Side-chain replacements in a minibinder for a Pedobacter Uma2 family endonuclease

The target is a Uma2 family endonuclease from Pedobacter, possibly one domain of it.

Target sequence: MEDNKDNKARSKRASKNYTEQIPEVRELKEIDLSGSYSYAHYLRWKFEERIELIKGKIFEMSAPATFHQEVSRELFGALYNYLKGHKCKVFCAPFDIRFPKGSKADRDIYNVVQPDICVICDLRKLDRKGCLGAPDLVVEILSPGNSRKELRIKYELYQEFGVREYWIVDPNSKMVLKHILSTSGMYVTEQFTISGGMFTSDLLPGFSLNLDEIFSSDVQP

Starting binder sequence: DERRREIEARARRLRELLAQISEQIARVKSSGGGSSRTAQQLEFLRYFFEMVFHQYLNALKKL

Computed backbone of the complex, before any changes:
Amino acid sequence: MEDNKDNKARSKRASKNYTEQIPEVRELKEIDLSGSYSYAHYLRWKFEERIELIKGKIFEMSAPATFHQEVSRELFGALYNYLKGHKCKVFCAPFDIRFPKGSKADRDIYNVVQPDICVICDLRKLDRKGCLGAPDLVVEILSPGNSRKELRIKYELYQEFGVREYWIVDPNSKMVLKHILSTSGMYVTEQFTISGGMFTSDLLPGFSLNLDEIFSSDVQP
Amino acid sequence: DERRREIEARARRLRELLAQISEQIARVKSSGGGSSRTAQQLEFLRYFFEMVFHQYLNALKKL
Repeated sequence: MEDNKDNKARSKRASKNYTEQIPEVRELKEIDLSGSYSYAHYLRWKFEERIELIKGKIFEMSAPATFHQEVSRELFGALYNYLKGHKCKVFCAPFDIRFPKGSKADRDIYNVVQPDICVICDLRKLDRKGCLGAPDLVVEILSPGNSRKELRIKYELYQEFGVREYWIVDPNSKMVLKHILSTSGMYVTEQFTISGGMFTSDLLPGFSLNLDEIFSSDVQP
Repeated sequence: DERRREIEARARRLRELLAQISEQIARVKSSGGGSSRTAQQLEFLRYFFEMVFHQYLNALKKL
């Protein structure tokens, strides 16, 4: 019943770029979550839910709780103050990071994430849409009930695309796992807790944090 | 070669760490603390380092 109307609409769309030919989606429930999607599809999604694409699969992001936001504020503030006058820039979510694999065309990008915080030192990766290519640092701050599958997937993604440092920050256990990309292309992990010394970064010489101050909150996680 | 020996050494250290973590989890659970922050930290570390251990094993299979 819709065959001829669909053909005519497609013919008129042939004069537009690829992304504009993809129908807009206004509600997340309209999307087949078992499907595989590119950044070109992502750009047509006009709903309020925040999502990530990893290997073309949709992952819905949880709304952050107050304690998550307090930890994020302290970490972002420390990085921001350290980076004043530095060539690198720090950003907080929402901020799209796209990981192209070969082609940089929107239709060929299947990995789009919005880490809580990122640091980018090669500013040529910045455009109007966010970051195209791997940041130098990614910080992910865990929420209650984070899935173990998501942790594995993010770790593998950032390692594969060459994020030089990756911090997993767990407010519940008051712990940070610092991952440093080695010359072998595999992360080497260092653990930090509130009872340890200062948290430091190999990427950012002279940067340090007292984790007691980062995880100090009047609101329980 | 040198790369294989390095990955093997890292895998051995992780296996030892995982055994230690599993023992600590067992102690915490036998004392009734299975839902404590200590237990949560240990379970998180076990899961995470099991994942890294498997990654090292997979790397060795490709060498």

All structures and binding effects here are computed predictions, not experimental measurements.

Step 1. Problem: In the binder's second helix, Glu43 grazes target Arg148, and Met51 lies against target Arg152 and Tyr155. What follows from changing Glu43 to Thr and Met51 to Ser? Solution: The variant scores far below the starting design, which remains the reference. No reliable binding pose emerges. Serine is probably too short to cover the surface that methionine does, although the Glu43 replacement may share the blame.

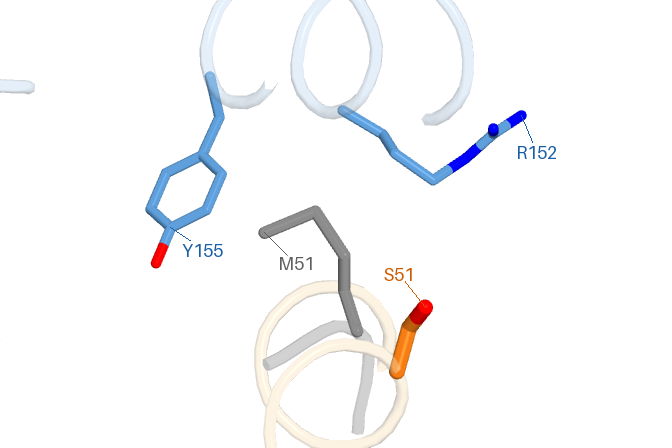
Met51 to Ser beside target Arg152 and Tyr155, with the old side chain gray, the new one orange and target residues blue. Each close-up shows one of several predicted models, with close polar atoms joined by dashes; a bond that most other predictions lack is treated as absent in the text.

Step 2. Problem: Binder Arg3, in the first helix, brushes target Ser184, while Leu45, in the second, rests on target Met175 and Gln191. How does the design fare with Arg3 to Glu and Leu45 to Tyr? Solution: It underperforms in silico, so the reference stands. The model cannot place the binder with confidence. Tyrosine may be too bulky for the leucine's site, but its effect cannot be separated from the charge reversal.

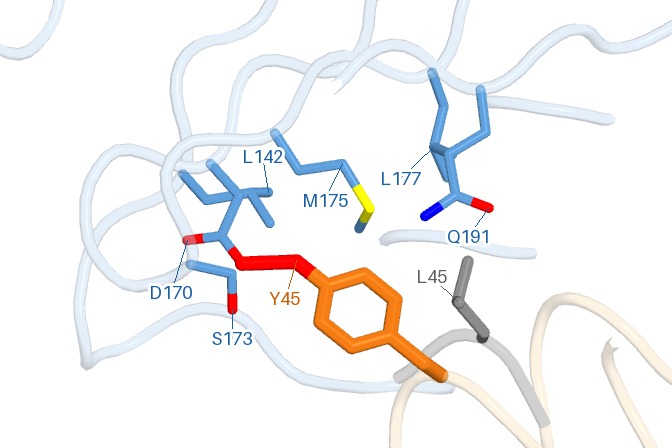
Leu45 to Tyr among target Asp170, Met175, Leu177 and Gln191.

Step 3. Problem: Binder Phe48, in the second helix, nestles among target Tyr155, Ile168, Leu177 and His179. What does Phe48 to Leu do? Solution: The calculation disfavors it, and phenylalanine stays. The pose becomes uncertain. Leucine is hydrophobic too, so the loss suggests that the ring's reach and flat shape matter in this pocket.

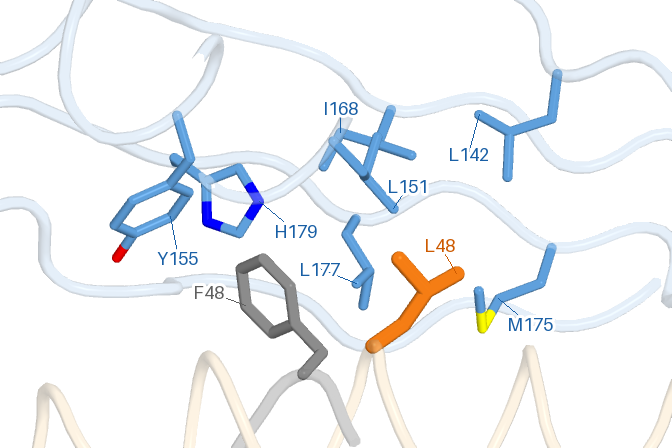
Phe48 to Leu near target Tyr155, Ile168, Leu177 and His179.

Step 4. Problem: In the binder's first helix, Arg10 skims target Ser182, Ser184 and Val188, and Gln24 has no lasting partner. In the second, Phe44 contacts target Leu142, Leu151, Met175 and Leu177. What comes of Arg10 to Trp, Gln24 to Arg and Phe44 to Asn? Solution: The modelled interaction gets much stronger, and this variant becomes the reference. The binder shifts its pose. Trp10 settles on target Ser182, Met186 and Val188, Arg24 hydrogen-bonds to the backbone of target Ser173, and Asn44 hydrogen-bonds to target Arg148. Binder Leu17 also reaches target Gln191. Closer engagement of the first helix plausibly explains the gain, though no single replacement can be credited.

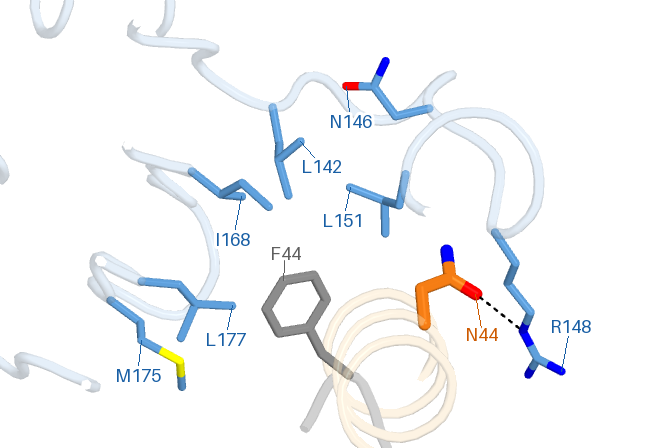
Phe44 to Asn with target Leu142, Arg148, Leu151, Met175 and Leu177.

Step 5. Problem: Binder Asn44 lies against target Arg148 and hydrogen-bonds to it. What is the effect of Asn44 to Arg? Solution: Arginine is predicted to be advantageous and enters the reference. It still leans on Arg148 but now bonds to the backbone of target Asn146. Its long stem and hydrogen-bond-donating tip probably suit this loop well enough to outweigh the neighboring positive charge.

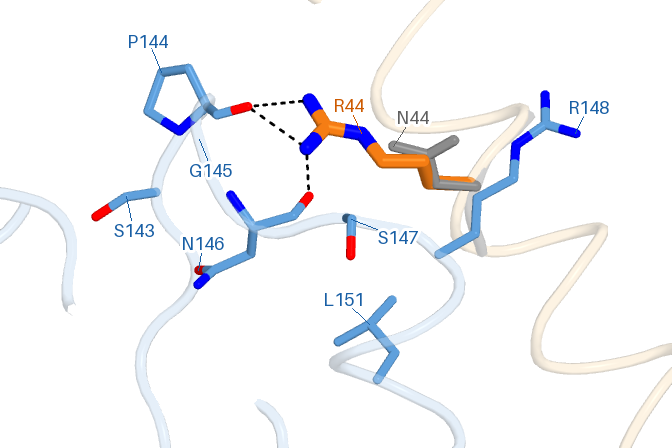
Asn44 to Arg alongside target Asn146, Arg148 and Leu151.

Step 6. Problem: Binder Phe48 sits among target Leu151, Tyr155, Ile168, Leu177 and His179, and Met51 covers target Arg152 and Tyr155. What results from Phe48 to Leu with Met51 to Phe? Solution: The pair scores about level with the reference and is not adopted. Leu48 leaves the depths of the pocket for target Arg152 and Tyr155, while Phe51 meets Arg152 and Glu156. The new ring might offset the loss at 48, or the design may have grown more forgiving since step 3.

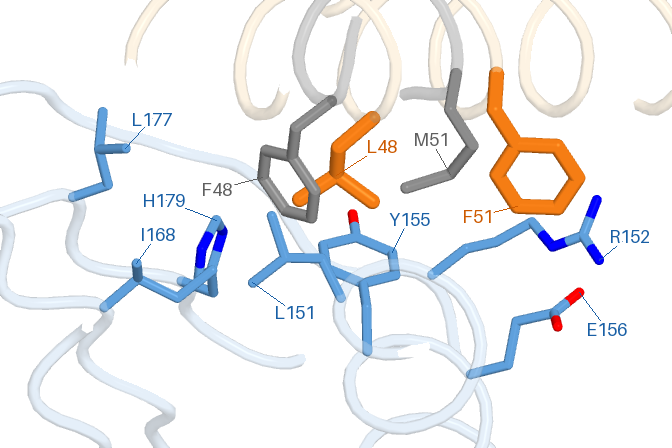
Phe48 to Leu and Met51 to Phe around target Leu151, Arg152, Tyr155, Glu156 and Leu177.

Step 7. Problem: Late in the binder's second helix, Tyr56 hydrogen-bonds to the backbone of target Tyr187 and Thr189. How does Tyr56 to Ile compare? Solution: The modelled interaction gets much weaker, and the reference keeps its tyrosine. No dependable pose is found. Isoleucine has neither the length nor the hydroxyl to bond with this target strand, which likely removes an anchor.

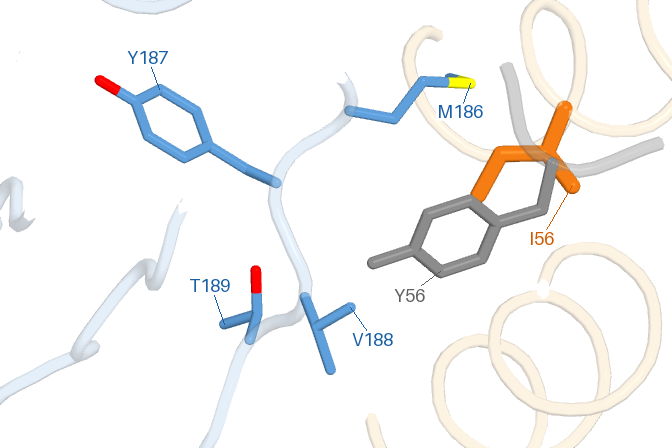
Tyr56 to Ile next to target Met186, Tyr187, Val188 and Thr189.

Step 8. Problem: Binder Trp10 covers target Ser182, Met186 and Val188, Glu43 grazes target Arg148, and Phe48 occupies the pocket by target Tyr155 and Ile168. What happens with Trp10 to Gln, Glu43 to Gln and Phe48 to Gly? Solution: The combination is predicted to be severely damaging and is dropped. The binder's placement is unresolved. Losing both rings presumably strips away much hydrophobic contact, and glycine can also loosen a helix, but the individual costs are unknown.

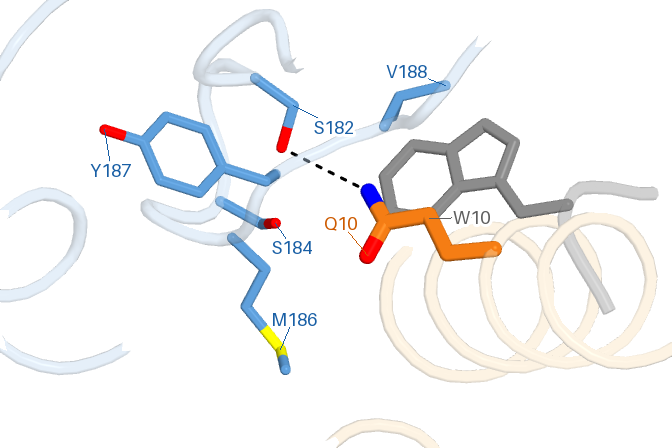
Trp10 to Gln by target Ser182, Met186 and Val188.

Step 9. Problem: Binder Ser22 has no regular target contact, Gln41 touches target Asp170 and Asn172, and Arg44 engages target Arg148 and the Asn146 backbone. Where do Ser22 to Gly, Gln41 to Ile and Arg44 to Asn leave the design? Solution: It scores far below the reference, which is retained. Gly22 remains out of contact, Ile41 keeps only Asn172, and Asn44 trades the backbone bond for one to Arg148. Binder Leu45 also loses Asp170. Undoing step 5 likely accounts for part of the decline, and the other replacements may add to it.

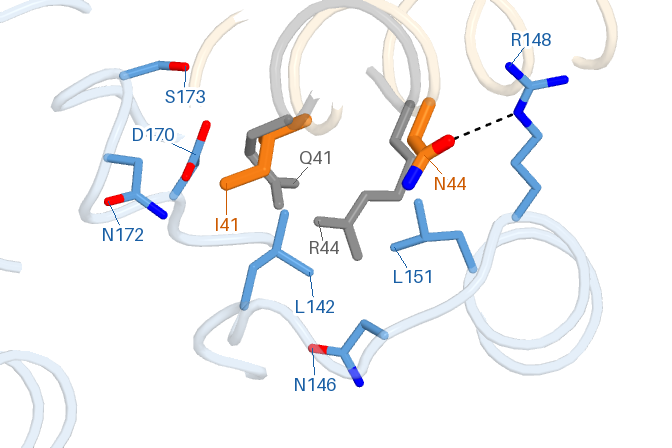
Arg44 to Asn and Gln41 to Ile near target Asn146, Arg148, Asp170 and Asn172.

Step 10. Problem: In the binder's second helix, Gln40 has no persistent partner, while Gln41 rests against target Asp170 and Asn172. What do Gln40 to Lys and Gln41 to Ser bring? Solution: The variant outperforms the reference in silico and takes its place. Lys40 finds no partner either, and Ser41 only brushes the target. Nearby, however, binder Thr38 bonds to the backbone of target Asn172, Leu42 reaches target Ser173, and Arg44 reaches target Leu142, although binder Gln55 loses contacts. A smaller residue at 41 may let the helix settle closer, but neither replacement is tested alone.

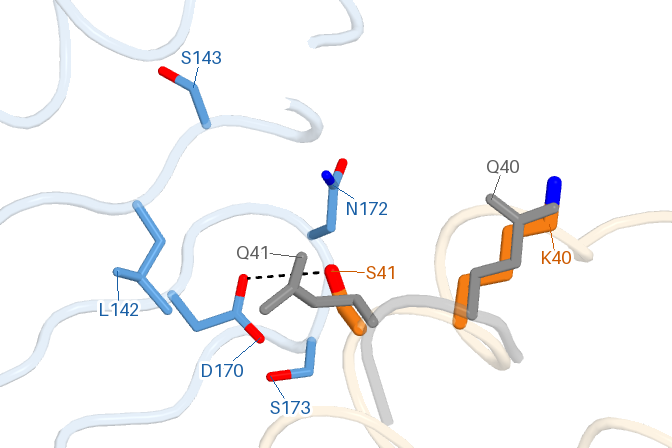
Gln41 to Ser and Gln40 to Lys with target Leu142, Asp170, Asn172 and Ser173.

Step 11. Problem: Binder Leu14 and Glu43 lightly touch target Thr189 and Arg148, respectively, and Met51 lies on target Arg152 and Tyr155. What is the outcome of Leu14 to Val, Glu43 to Pro and Met51 to Phe? Solution: The set is predicted to be tolerated, with no clear gain, so the reference holds. Val14 loses touch with the target, Pro43 stays marginal, and Phe51 keeps methionine's partners while adding target Glu156. Binder Arg44 loses a salt bridge to target Asp170. Gains and losses may cancel, though the contacts do not explain why a helix-disrupting proline is accepted.

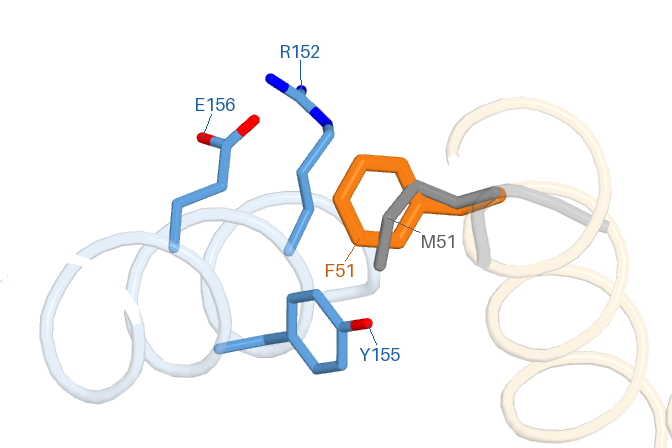
Met51 to Phe against target Arg152, Tyr155 and Glu156.

Step 12. Problem: Early in the binder's second helix, Arg37 hydrogen-bonds to the backbone of target Pro221. What does Arg37 to Leu do? Solution: The modelled interaction is essentially unchanged, and arginine is kept. Leu37 rests on target Pro144 and Asn172 instead. Either this packing makes up for the bond, or the bond to the target's terminal residue contributes little.

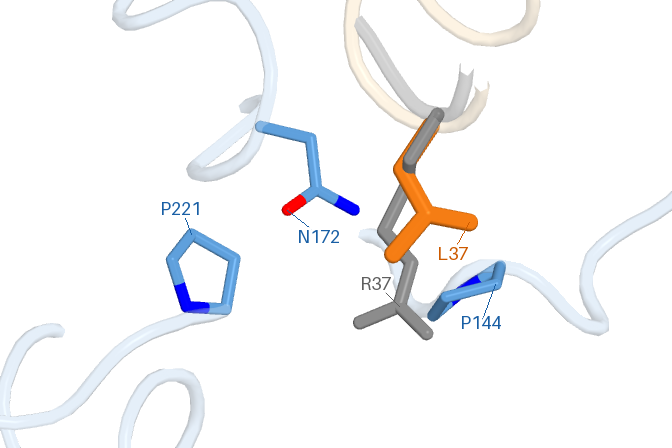
Arg37 to Leu near target Pro144, Asn172 and Pro221.

Step 13. Problem: Binder Ser41 skims target Asp170, Asn172 and Ser173, and Glu43 skims target Arg148. Binder Arg44 packs against target Leu142, Arg148 and Leu151, bonds to the Ser143 and Asn146 backbones, and pairs with Asp170. What follows from Ser41 to Val, Glu43 to Thr and Arg44 to Asn? Solution: The calculation strongly disfavors the variant, leaving the reference in place. Val41 meets Leu142 and Thr43 stays peripheral. Asn44 bonds to Asn146 and Arg148 but gives up Ser143, both leucines and the salt bridge. As in step 9, short, neutral asparagine seems a poor substitute, though a branched residue at 41 accompanies it both times.

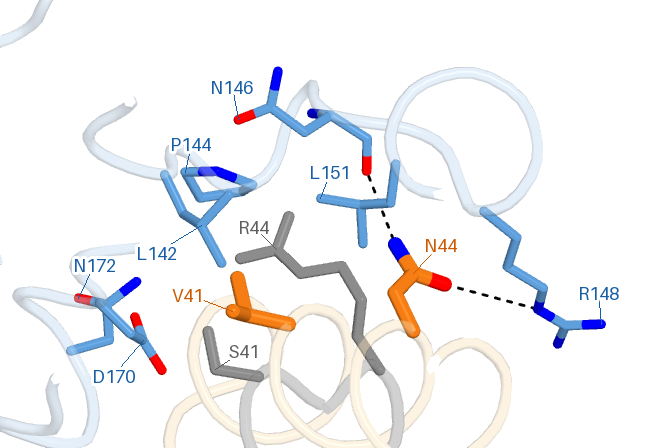
Arg44 to Asn and Ser41 to Val among target Leu142, Asn146, Arg148, Leu151 and Asp170.

Step 14. Problem: Binder Arg24 and Arg37 bond to the backbones of target Ser173 and Pro221, respectively, and Met51 spans target Arg152 and Tyr155. How do Arg24 to Leu, Arg37 to Glu and Met51 to Ser fare? Solution: They underperform badly in silico and are discarded. Leu24 loses its hold, Glu37 only grazes target Pro144 and Asn172, and Ser51 no longer reaches Tyr155. The first helix also forfeits the links from binder Arg13 and Gln20 to target Glu190 and Gln191. Since step 12 shows that Arg37 is replaceable, positions 24 and 51 are likelier causes, although a negative charge at 37 could also hurt.

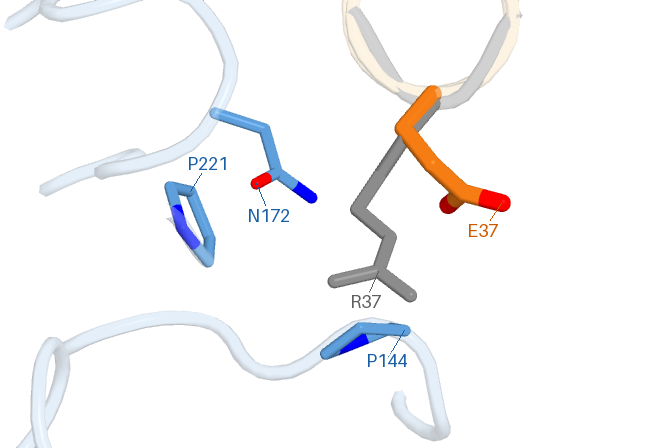
Arg37 to Glu beside target Pro144, Asn172 and Pro221.

Step 15. Problem: Binder Phe48 fills the pocket lined by target Leu151, Tyr155, Ile168, Leu177 and His179, and Val52 also touches Tyr155. What comes of Phe48 to Val and Val52 to Leu? Solution: The modelled interaction gets far weaker, and neither replacement is carried forward. Leu52 still touches Tyr155, but Val48 reaches only target Arg148, Leu151 and Arg152, and binder Arg44 loses its salt bridge. An underfilled pocket is the likely reason, though the larger residue at 52 may contribute.

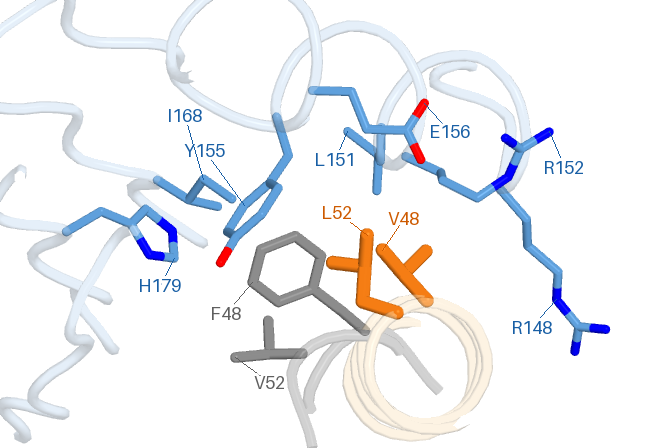
Phe48 to Val and Val52 to Leu with target Leu151, Arg152, Tyr155, Ile168 and His179.

Step 16. Problem: Binder Leu17 contacts target Gln191, Leu45 contacts target Asp170 and Met175, and Val52 contacts target Tyr155. What is the effect of Leu17 to Phe, Leu45 to Tyr and Val52 to Tyr? Solution: The variant scores far below the reference and is set aside. The model settles on no trustworthy pose. The added rings may overcrowd the interface. Tyr45 also appears in the loss at step 2, but is never tested alone.

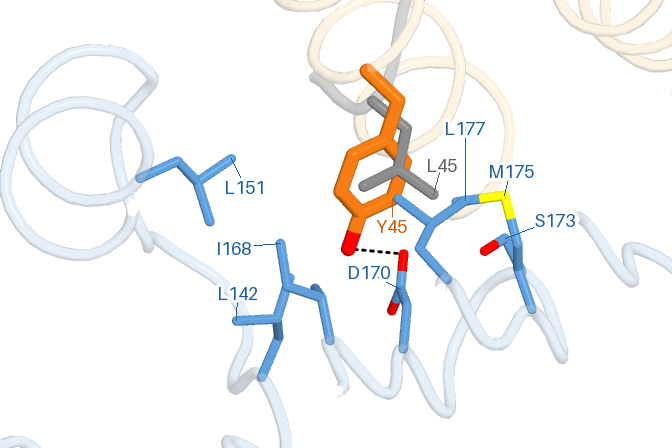
Leu45 to Tyr amid target Leu142, Asp170, Met175 and Leu177.

The best design overall is the reference from step 10, which scores far above the start and has a confidently predicted interface. It carries Arg10 to Trp, Gln24 to Arg, Gln40 to Lys, Gln41 to Ser and Phe44 to Arg.

Final binder sequence: DERRREIEAWARRLRELLAQISERIARVKSSGGGSSRTAKSLERLRYFFEMVFHQYLNALKKL

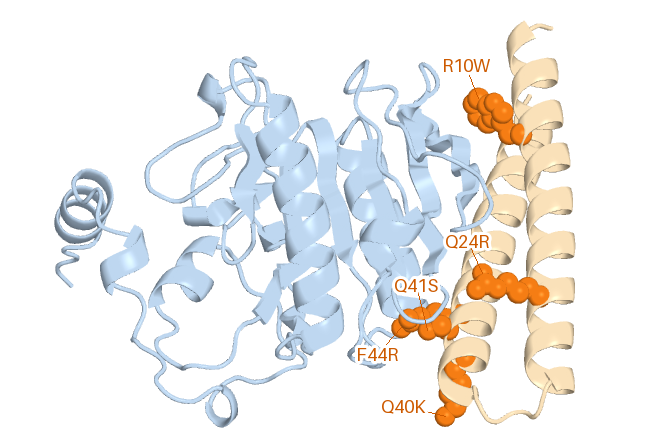
The whole final complex, with the target pale blue, the binder pale orange and side chains that differ from the start as orange spheres.

The predictions favor a binder that meets this target with both helices. Single replacements give the firmest support for phenylalanine at 48, in the pocket by target Tyr155, Ile168 and Leu177; tyrosine at 56, bonding to the backbone of target Tyr187 and Thr189; and arginine at 44, reaching the target's Ser143 to Asn146 loop and Asp170.

Grouped replacements suggest tryptophan at 10 over target Ser182 and Val188, arginine at 24 for the target Ser173 backbone, a small residue at 41, and methionine or phenylalanine at 51 against target Arg152 and Tyr155. Position 37 accepts arginine or leucine. The calculations generally disfavor shrinking 48, 51 or 56, returning 44 to asparagine and, less certainly, adding bulk at 17, 45 or 52.